The starting design was a 78-residue minibinder that laid two helices against a largely helical face of its target, a DUF305 domain-containing protein from Micrococcales.

Target sequence: MQTARFEVDFLQDMIDHHTMAVMMAETCVAKATHTELRDMCESIIESQSAQVDLMQGWLDEWYGISYEPQMSRGDMRAMHRLESLYGAEYEIAFMRSMVRHHWAALREARVCLDRAEHPDLLALCENIRTEQAREIAQLQTWLEQWYDRPGGRPAHTA

Starting binder sequence: DDEDDEDDEGDEDDDEYYSEQFAKMMIKNAEPIIEYFAKKGNIKMMFRIYRFAIRSVSSEENKEEIFEIFMKFFLQRQ

Backbone model:
Amino acid sequence: MQTARFEVDFLQDMIDHHTMAVMMAETCVAKATHTELRDMCESIIESQSAQVDLMQGWLDEWYGISYEPQMSRGDMRAMHRLESLYGAEYEIAFMRSMVRHHWAALREARVCLDRAEHPDLLALCENIRTEQAREIAQLQTWLEQWYDRPGGRPAHTA
Amino acid sequence: DDEDDEDDEGDEDDDEYYSEQFAKMMIKNAEPIIEYFAKKGNIKMMFRIYRFAIRSVSSEENKEEIFEIFMKFFLQRQ
């Protein structure tokens, strides 16, 4: 019972989270000025939309739940902000937002690795942890390199 | 605080309006990306974005609009 409730809640939350990431990445493909960033955004669209398909399928197959993504008012406001920005201002806002968004996914993936029981879901959560950590590091590197913003270094290295 | 537009949880019109705003944003964001991949000749990504958008909205009118966008750019490829 508690595991099933966890997996349903996780899948629904992660579907919403991934949908937001895909929509952000769509603005990035349209508006990014750096080819490297645009290429990452194309990859995010491809991989995370495929993962949404998997998670929607698992909710149906394992639990009989048909789930469509839901977006908060805060998510909608964040999208409107990205739509209003251009050039350097757009890229900085996008990369900072995606880093924050990815950190949320990493926190949820860690809980998933502790509490999920379906092997396919555990494999997905390990993939999320690995891929999105790499993307955070890259985004923070580009923020520093292109715009002199703080990088992705650990907060306390002493 | 309460200015975050805390919903009247029992108001079905607010829920429908909110879902329609999301659907319109989904369609608005998908259209230029379908065109982008059409111009690159990447049919696989055109279908992936189409499928993602279709599965993200509920109303048949919004699904029909997404289909029309897909077909517009698919036919322009020829």
């Amino acid at each position: 019972m508690q595991t099933a409730r966890f997996e349903v809640d996780f899948l629904q939350d992660m579907i919403d989270h991934h949908t937001m990431a895909v929509m952000m990445a769509e603005t990035c493909v349209a508006k990014a000025t750096h080819t490297e960033l645009r290429d990452m955004c194309e990859s995010i669209i491809e991989s995370q939309s495929a993962q949404v398909d998997l998670m929607q399928g698992w909710l149906d197959e394992w639990y009989g739940i048909s789930y469509e993504p839901q977006m908060s008012r805060g998510d909608m406001r964040a999208m409107h902000r990205l739509e209003s920005l251009y050039g350097a201002e757009y890229e900085i806002a996008f990369m900072r937002s995606m880093v924050r968004h990815h950190w949320a996914a990493l926190r949820e993936a860690r809980v998933c690795l502790d509490r999920a029981e379906h092997p396919d879901l555990l494999a997905l959560c390990e993939n999320i942890r690995t891929e999105q950590a790499r993307e955070i590091a890259q985004l923070q590197t580009w923020l520093e390199q292109w715009y002199d913003r703080p990088g992705g270094r650990p907060a306390h290295t002493a | 605080d309460d200015e975050d537009d805390e919903d009247d949880e029992g108001d079905e019109d607010d829920d429908e309006y909110y879902s329609e705003q999301f659907a319109k944003m989904m369609i608005k964001n998908a259209e230029p990306i379908i065109e982008y991949f059409a111009k690159k000749g990447n049919i696989k990504m055109m279908f992936r974005i189409y499928r993602f958008a279709i599965r993200s909205v509920s109303s048949e009118e919004n699904k029909e609009e997404i289909f029309e966008i897909f077909m517009k750019f698919f036919l322009q490829r020829q």

Every structure and effect described here was computed, and none was measured.

On the binder's first helix, Phe22, Met25 and Met26 met a patch of target methionines around Met23. Farther along, Asn29 and Ile33 rested on target Glu26, and Tyr36 hydrogen-bonded to target Glu42. The second helix set Phe52 against target Thr19, Val22, Ser49 and Val52, while its Arg51 and Arg55 formed salt bridges with target Asp53.

## Variant 1: position 33

Were the binder to take on p.Ile33Lys, the predicted result would be a large loss of binding. Binder Ile33 had lain against target Glu26 and Val29, and with lysine no reliable complex emerged. A long, charged side chain probably fitted this close approach poorly, even with an acid nearby. The starting sequence remained the working design.

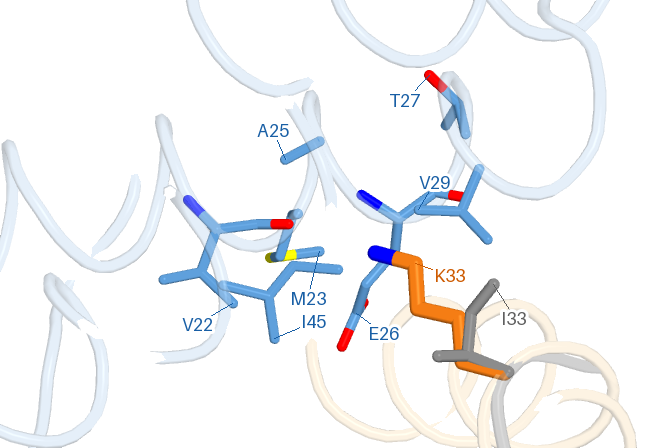
The p.Ile33Lys swap is overlaid on the earlier pose, with the old side chain gray, the new one orange and target residues, including Glu26 and Val29, blue. The close-ups each come from a single predicted structure, whose polar contacts are dashed; only those that persist from model to model count as bonds in the text.

## Variant 2: positions 22 and 30

There was reason to expect that p.Phe22Leu/p.Ala30Leu made binding much weaker. Binder Phe22 had nestled among target Met23, Met71 and Met76, whereas binder Ala30 only grazed target Glu26. The variant could not be placed with confidence, and either the lost ring or the added bulk might have been responsible.

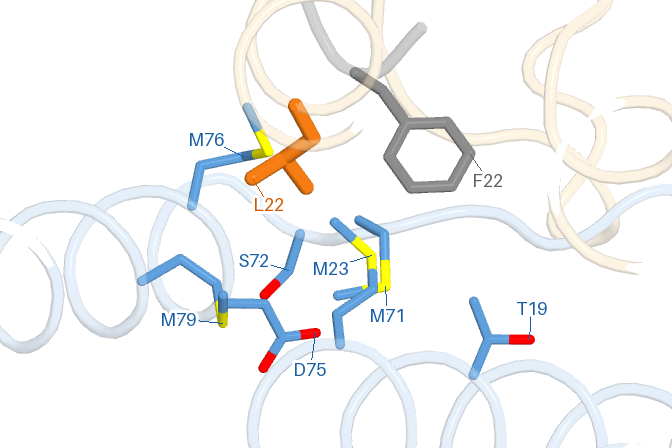
The p.Phe22Leu swap is overlaid on the earlier pose near target Met23, Met71 and Met76.

## Variant 3: positions 28 and 29

For predicted binding, p.Lys28Ser/p.Asn29Phe was very harmful. Binder Lys28 had formed a salt bridge with target Glu83, and binder Asn29 had leaned on target Glu26. Serine removed the charge and phenylalanine put a large nonpolar ring beside an acid, but their effects could not be separated, and no dependable pose remained.

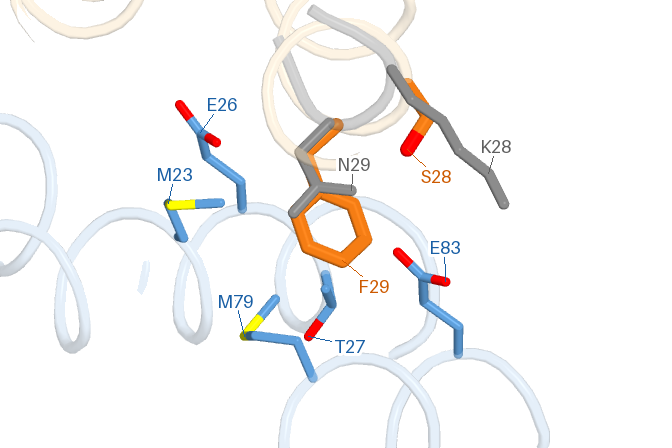
The p.Lys28Ser/p.Asn29Phe swaps are overlaid on the earlier pose near target Glu26 and Glu83.

## Variant 4: position 29

The modelled grip of the p.Asn29Lys variant loosened sharply. Lysine might have seemed a natural partner for target Glu26, which the asparagine had touched, yet the binder's placement became uncertain. Fit appeared to matter more here than opposite charge.

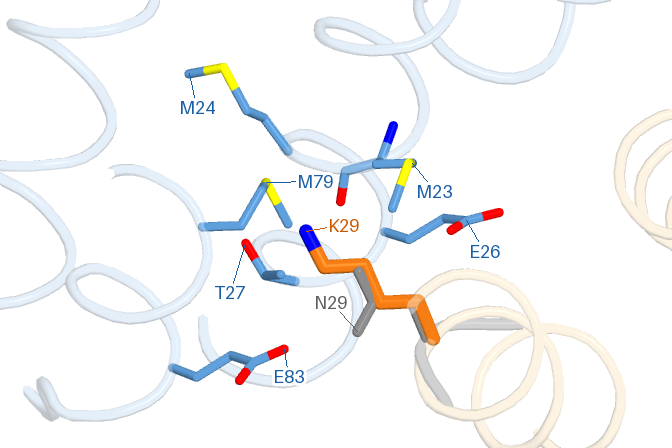
The p.Asn29Lys swap is overlaid on the earlier pose near target Met23, Glu26 and Thr27.

## Variant 5: position 30

Following p.Ala30Leu, the complex showed severely impaired predicted binding. Binder Ala30 had made only glancing contact with target Glu26, but leucine left no trustworthy pose, perhaps for lack of room. Because this swap was damaging alone, the second variant revealed little about binder Phe22.

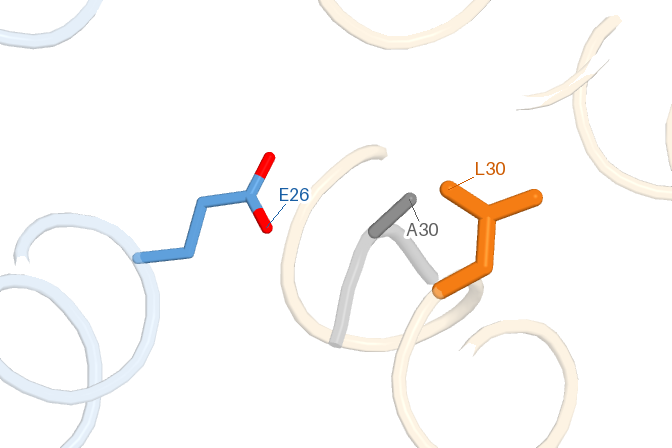
The p.Ala30Leu swap is overlaid on the earlier pose beside target Glu26.

## Variant 6: positions 45 and 48

The likely reading of p.Met45Tyr/p.Arg48Asn was a large loss in computed affinity. On the binder's second helix, Met45 had covered target Ile45 and Glu46, and Arg48 had run alongside target Glu46 and Ser49. No convincing complex was found. A rigid ring in place of a flexible chain, or the loss of positive charge near an acid, could each have contributed.

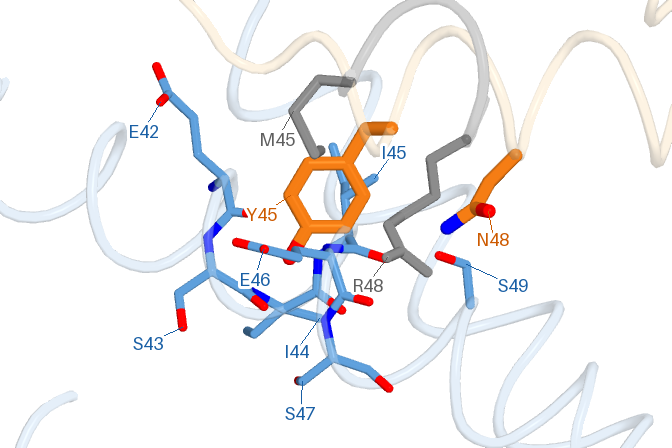
The p.Met45Tyr/p.Arg48Asn swaps are overlaid on the earlier pose near target Ile45, Glu46 and Ser49.

## Variant 7: position 33

Were the binder to adopt p.Ile33Gln, a large loss of binding would be expected. Glutamine kept the isoleucine's contacts with target Glu26 and Val29 and added a hydrogen bond to the Glu26 backbone. However, binder Asn29, Tyr36 and Ile49 lost their packing against target Glu26, Glu42 and Ile45, respectively. Accommodating the amide apparently cost more than its hydrogen bond returned.

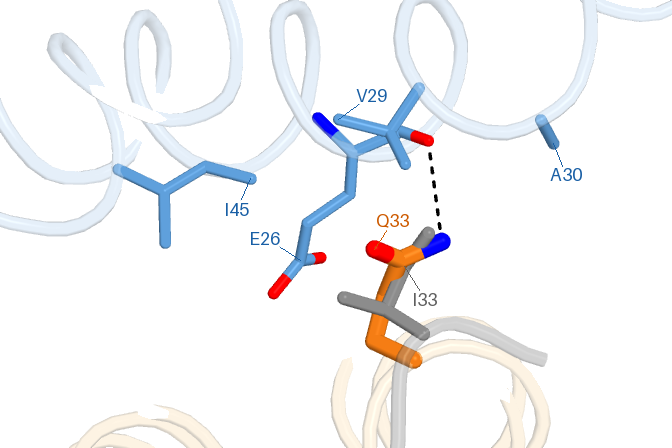
The p.Ile33Gln swap is shown with target Glu26, Val29 and Ile45.

## Variant 8: position 56

There was reason to expect much weaker binding from p.Ser56His. Binder Ser56 had sat against Pro69 in a target loop, and with histidine the arrangement of the complex was in doubt. The ring may have been too large for a space that suited serine.

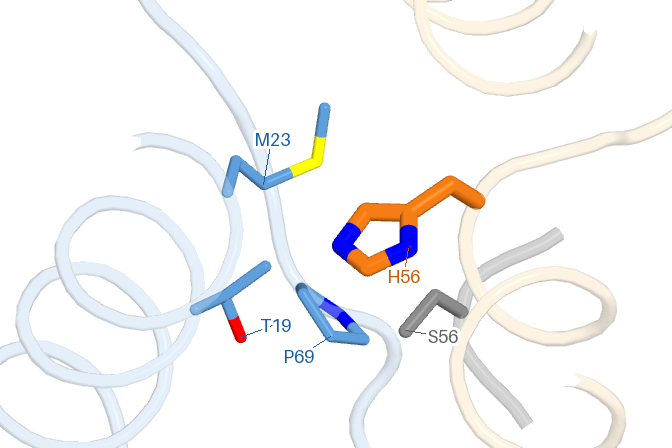
The p.Ser56His swap is shown with target Thr19, Met23 and Pro69.

## Variant 9: position 4

For predicted binding, p.Asp4Glu was essentially inconsequential. The position lay in a binder loop, where neither acid made lasting contact with the target. The swap was not kept.

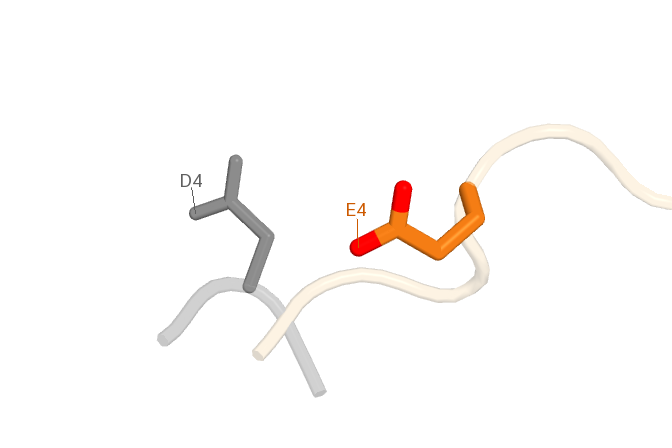
The p.Asp4Glu swap is shown with the old binder overlaid on the new pose and no target residue close enough to draw.

## Variant 10: position 33

The computed grip of the p.Ile33His variant loosened greatly. The isoleucine's contacts with target Glu26 and Val29 gave way to an uncertain pose. Histidine thus joined lysine and glutamine in suggesting that this site disfavored sizeable polar side chains.

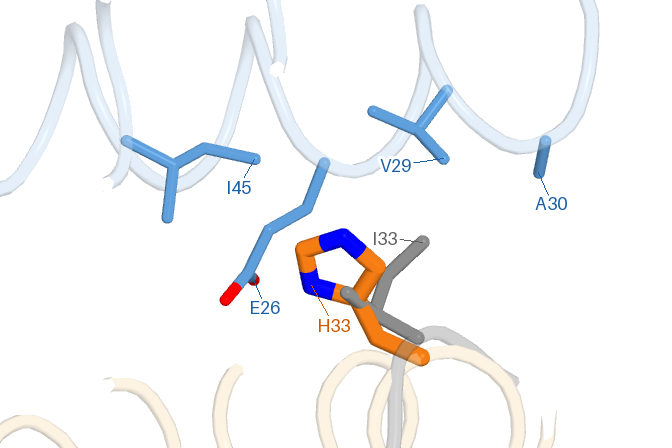
The p.Ile33His swap is shown with target Glu26, Val29 and Ala30.

## Variant 11: position 32

Following p.Pro32Met, the complex showed improved predicted binding. Binder Pro32 had made no consistent target contact, whereas methionine reached target Glu26 and Ala30. Binder Asn29 also gained a hydrogen bond to target Glu26, and binder Arg55 a backbone hydrogen bond with target Gln56.

Methionine probably helped by offering a flexible nonpolar surface. Since proline lacks the backbone NH used in helical hydrogen bonding, its removal may also have steadied the first helix. This variant became the working design.

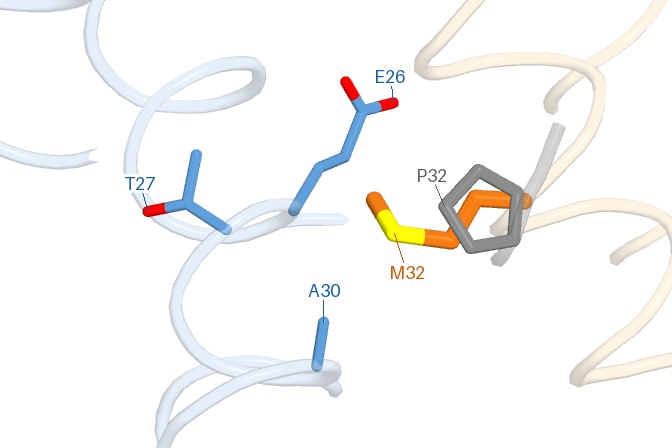
The p.Pro32Met swap is shown with target Glu26, Thr27 and Ala30.

## Variant 12: positions 29 and 51

The prediction for p.Asn29Gly/p.Arg51Thr pointed to a large loss in affinity. Glycine gave up the hydrogen bond to target Glu26, and threonine lost the salt bridge to target Asp53, merely brushing target Glu83 as the binder shifted. Binder Phe22, Met25 and Phe37 also parted from target Pro69, Met23 and Glu42, respectively. With both helices altered, neither swap could take sole blame.

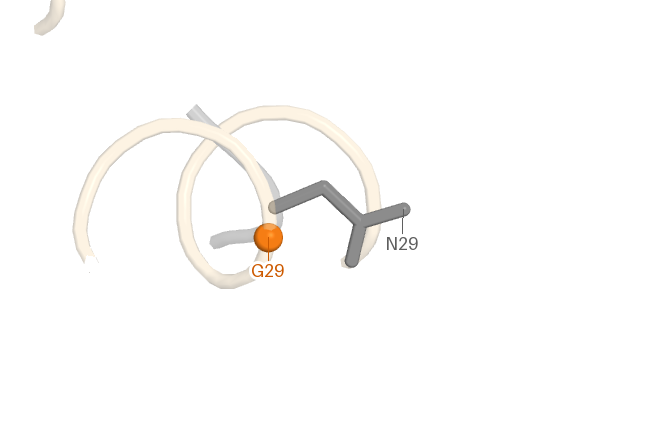
The p.Asn29Gly swap is shown with the old binder overlaid on the new pose and no target residue close enough to draw.

## Variant 13: position 25

Were the binder to carry p.Met25Leu, the expected result would be little change in binding. Leucine touched target Met23, Met76 and Met79 just as methionine had, suggesting that either nonpolar chain could serve this pliable patch. The working design kept Met25.

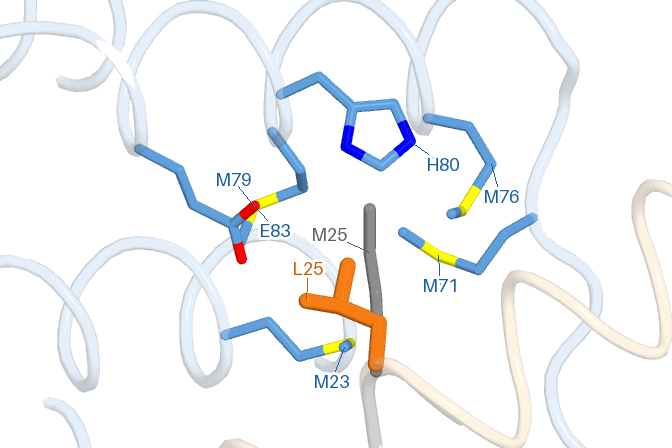
The p.Met25Leu swap is shown with target Met23, Met76 and Met79.

## Variant 14: positions 36 and 48

There were grounds to expect that p.Tyr36Phe/p.Arg48Gln made binding far weaker. Binder Tyr36 had rested on target Val29 and Glu42, hydrogen-bonding to the latter, and binder Arg48 had lain against target Glu46. The swaps removed a hydroxyl and a positive charge, both suited to an acidic surface. No reliable pose remained, and their separate costs were unknown.

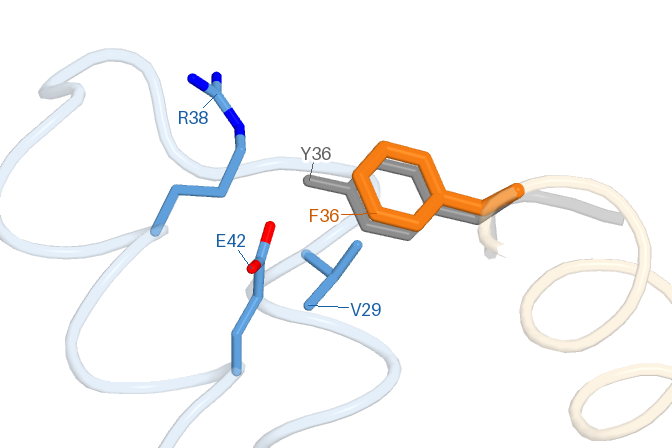
The p.Tyr36Phe swap is overlaid on the earlier pose near target Val29, Arg38 and Glu42.

## Variant 15: position 52

For modelled binding, p.Phe52Ala was severely harmful. The ring of binder Phe52 had spanned target Thr19, Val22, Ser49 and Val52, a surface that a methyl group could not cover. This swap alone left the binder without a credible placement, suggesting that the ring served as a hydrophobic anchor.

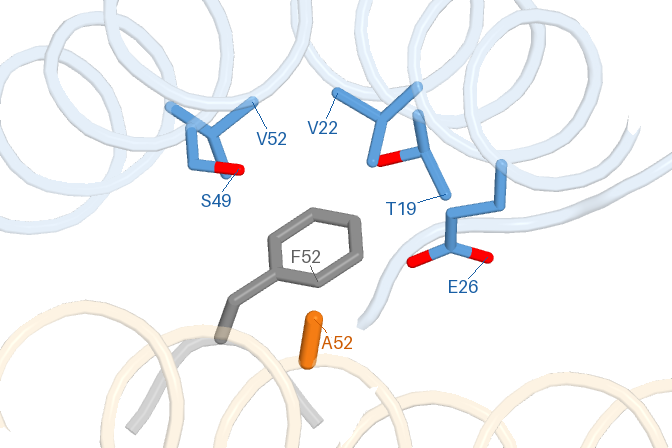
The p.Phe52Ala swap is shown with target Thr19, Val22, Ser49 and Val52.

## Variant 16: positions 51 and 56

The predicted grip of the p.Arg51Phe/p.Ser56Glu variant loosened drastically. Phenylalanine could not replace the arginine's salt bridge to target Asp53, while glutamate brought length and charge to where serine had met target Pro69. Either change might have explained why no well-defined complex emerged.

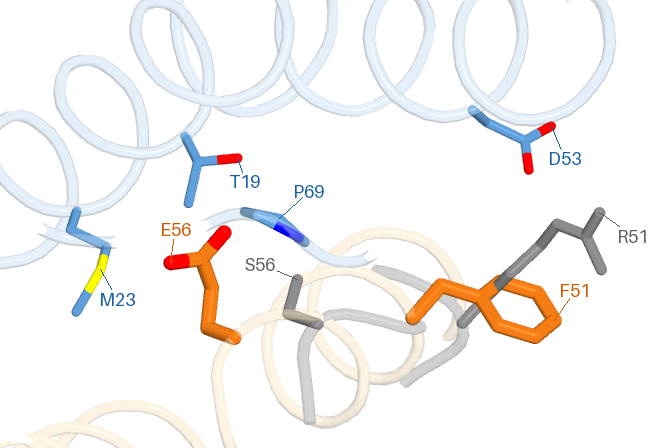
The p.Arg51Phe/p.Ser56Glu swaps are overlaid on the earlier pose near target Asp53 and Pro69.

## Variant 17: positions 8 and 33

Following p.Asp8Leu/p.Ile33Ala, the complex showed improved computed binding. In a binder loop, Asp8 had only skimmed target Arg73, and leucine made no lasting contact. Binder Ala33 still touched target Glu26 but no longer reached Val29.

Nearby, binder Lys28 gained packing against target Glu83, and binder Met32 against target Thr27. Binder Asn29 moved its hydrogen bond from target Glu26 to the backbone of target Met23. On the binder's second helix, Arg51 lost packing against target Asp53, and Arg55 its backbone hydrogen bond with target Gln56.

The small alanine plausibly let the first helix settle more favorably, although neither swap was tested alone. Both entered the working design.

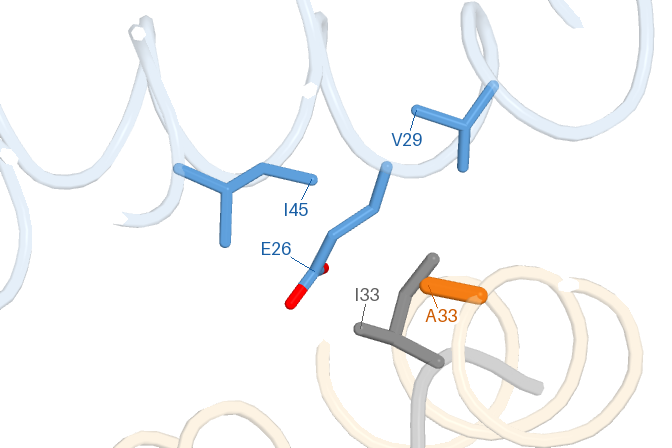
The p.Ile33Ala swap is shown with target Glu26, Val29 and Ile45.

## Variant 18: position 18

The likely reading of p.Tyr18Ala was no real difference in predicted affinity. Binder Tyr18 had hydrogen-bonded to target Arg73 and lain against both it and Met76, whereas alanine scarcely reached Met76. The contacts did not explain why so little changed. The working design kept Tyr18.

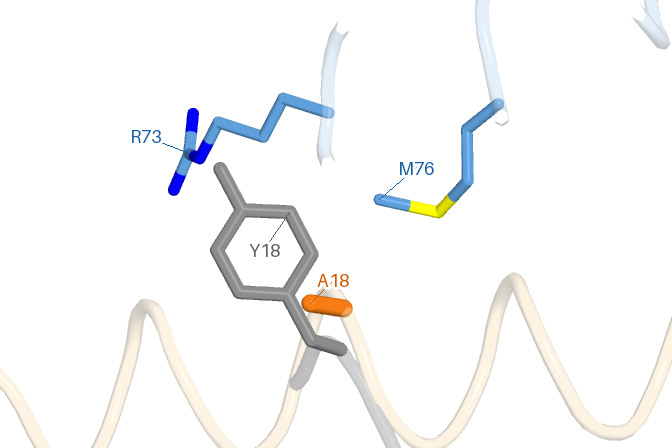
The p.Tyr18Ala swap is shown with target Arg73 and Met76.

## Variant 19: position 29

Were the binder to take on p.Asn29Ala, the predicted result would be a large loss of binding. Binder Asn29 had hydrogen-bonded to the backbone of target Met23 while resting on Glu26, and alanine left no dependable pose. Together with the other swaps here, this suggested a need for a compact side chain able to form hydrogen bonds. Asn29 was retained.

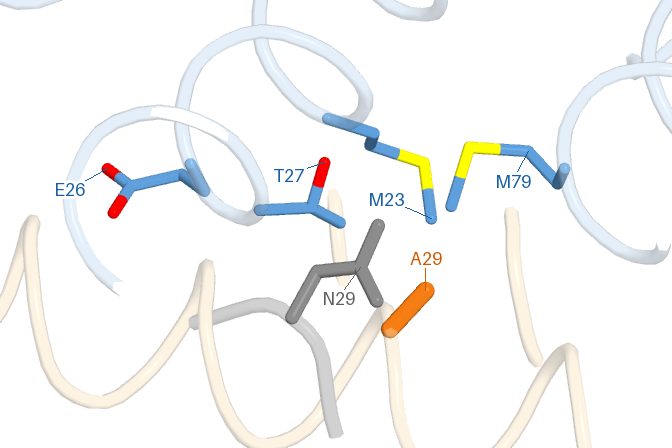
The p.Asn29Ala swap is shown with target Met23, Glu26 and Thr27.

## The final design and what the predictions favored

The best design carried p.Asp8Leu/p.Pro32Met/p.Ile33Ala. Its interface was modelled with confidence, and its predicted binding was far better than that of the starting design.

Final binder sequence: DDEDDEDLEGDEDDDEYYSEQFAKMMIKNAEMAIEYFAKKGNIKMMFRIYRFAIRSVSSEENKEEIFEIFMKFFLQRQ

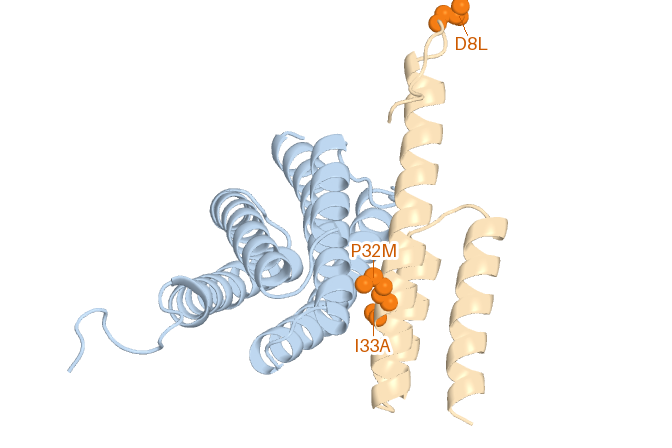
The final complex is shown with the target pale blue, the binder pale orange and the side chains that differ from the start as orange spheres.

The clearest preferences were for a large hydrophobic ring at binder position 52, against target Val22 and Val52, and for asparagine at position 29, beside target Met23 and Glu26. The predictions also favored methionine over proline at binder position 32, and small residues at 30 and 56. Position 33 accepted nonpolar isoleucine or alanine, with the gain from alanine seen only alongside p.Asp8Leu.

Around this core, the favored design covered the target's methionine patch with Phe22, Met25 and Met26, and leucine served about equally at 25. It met the target's acids with complementary groups: binder Lys28 at Glu83, Tyr36 at Glu42, Lys44 and Arg48 at Glu46, and Arg51 and Arg55 at Asp53. None of these partners of the acids was changed alone, so their individual worth remained uncertain. Binder Tyr18 appeared dispensable.

On the binder, the predictions argued against sizeable polar residues at 33, added bulk at 30 or 56, trimming Phe52 and replacing Asn29, even where a swap seemed to offer an extra salt bridge or hydrogen bond.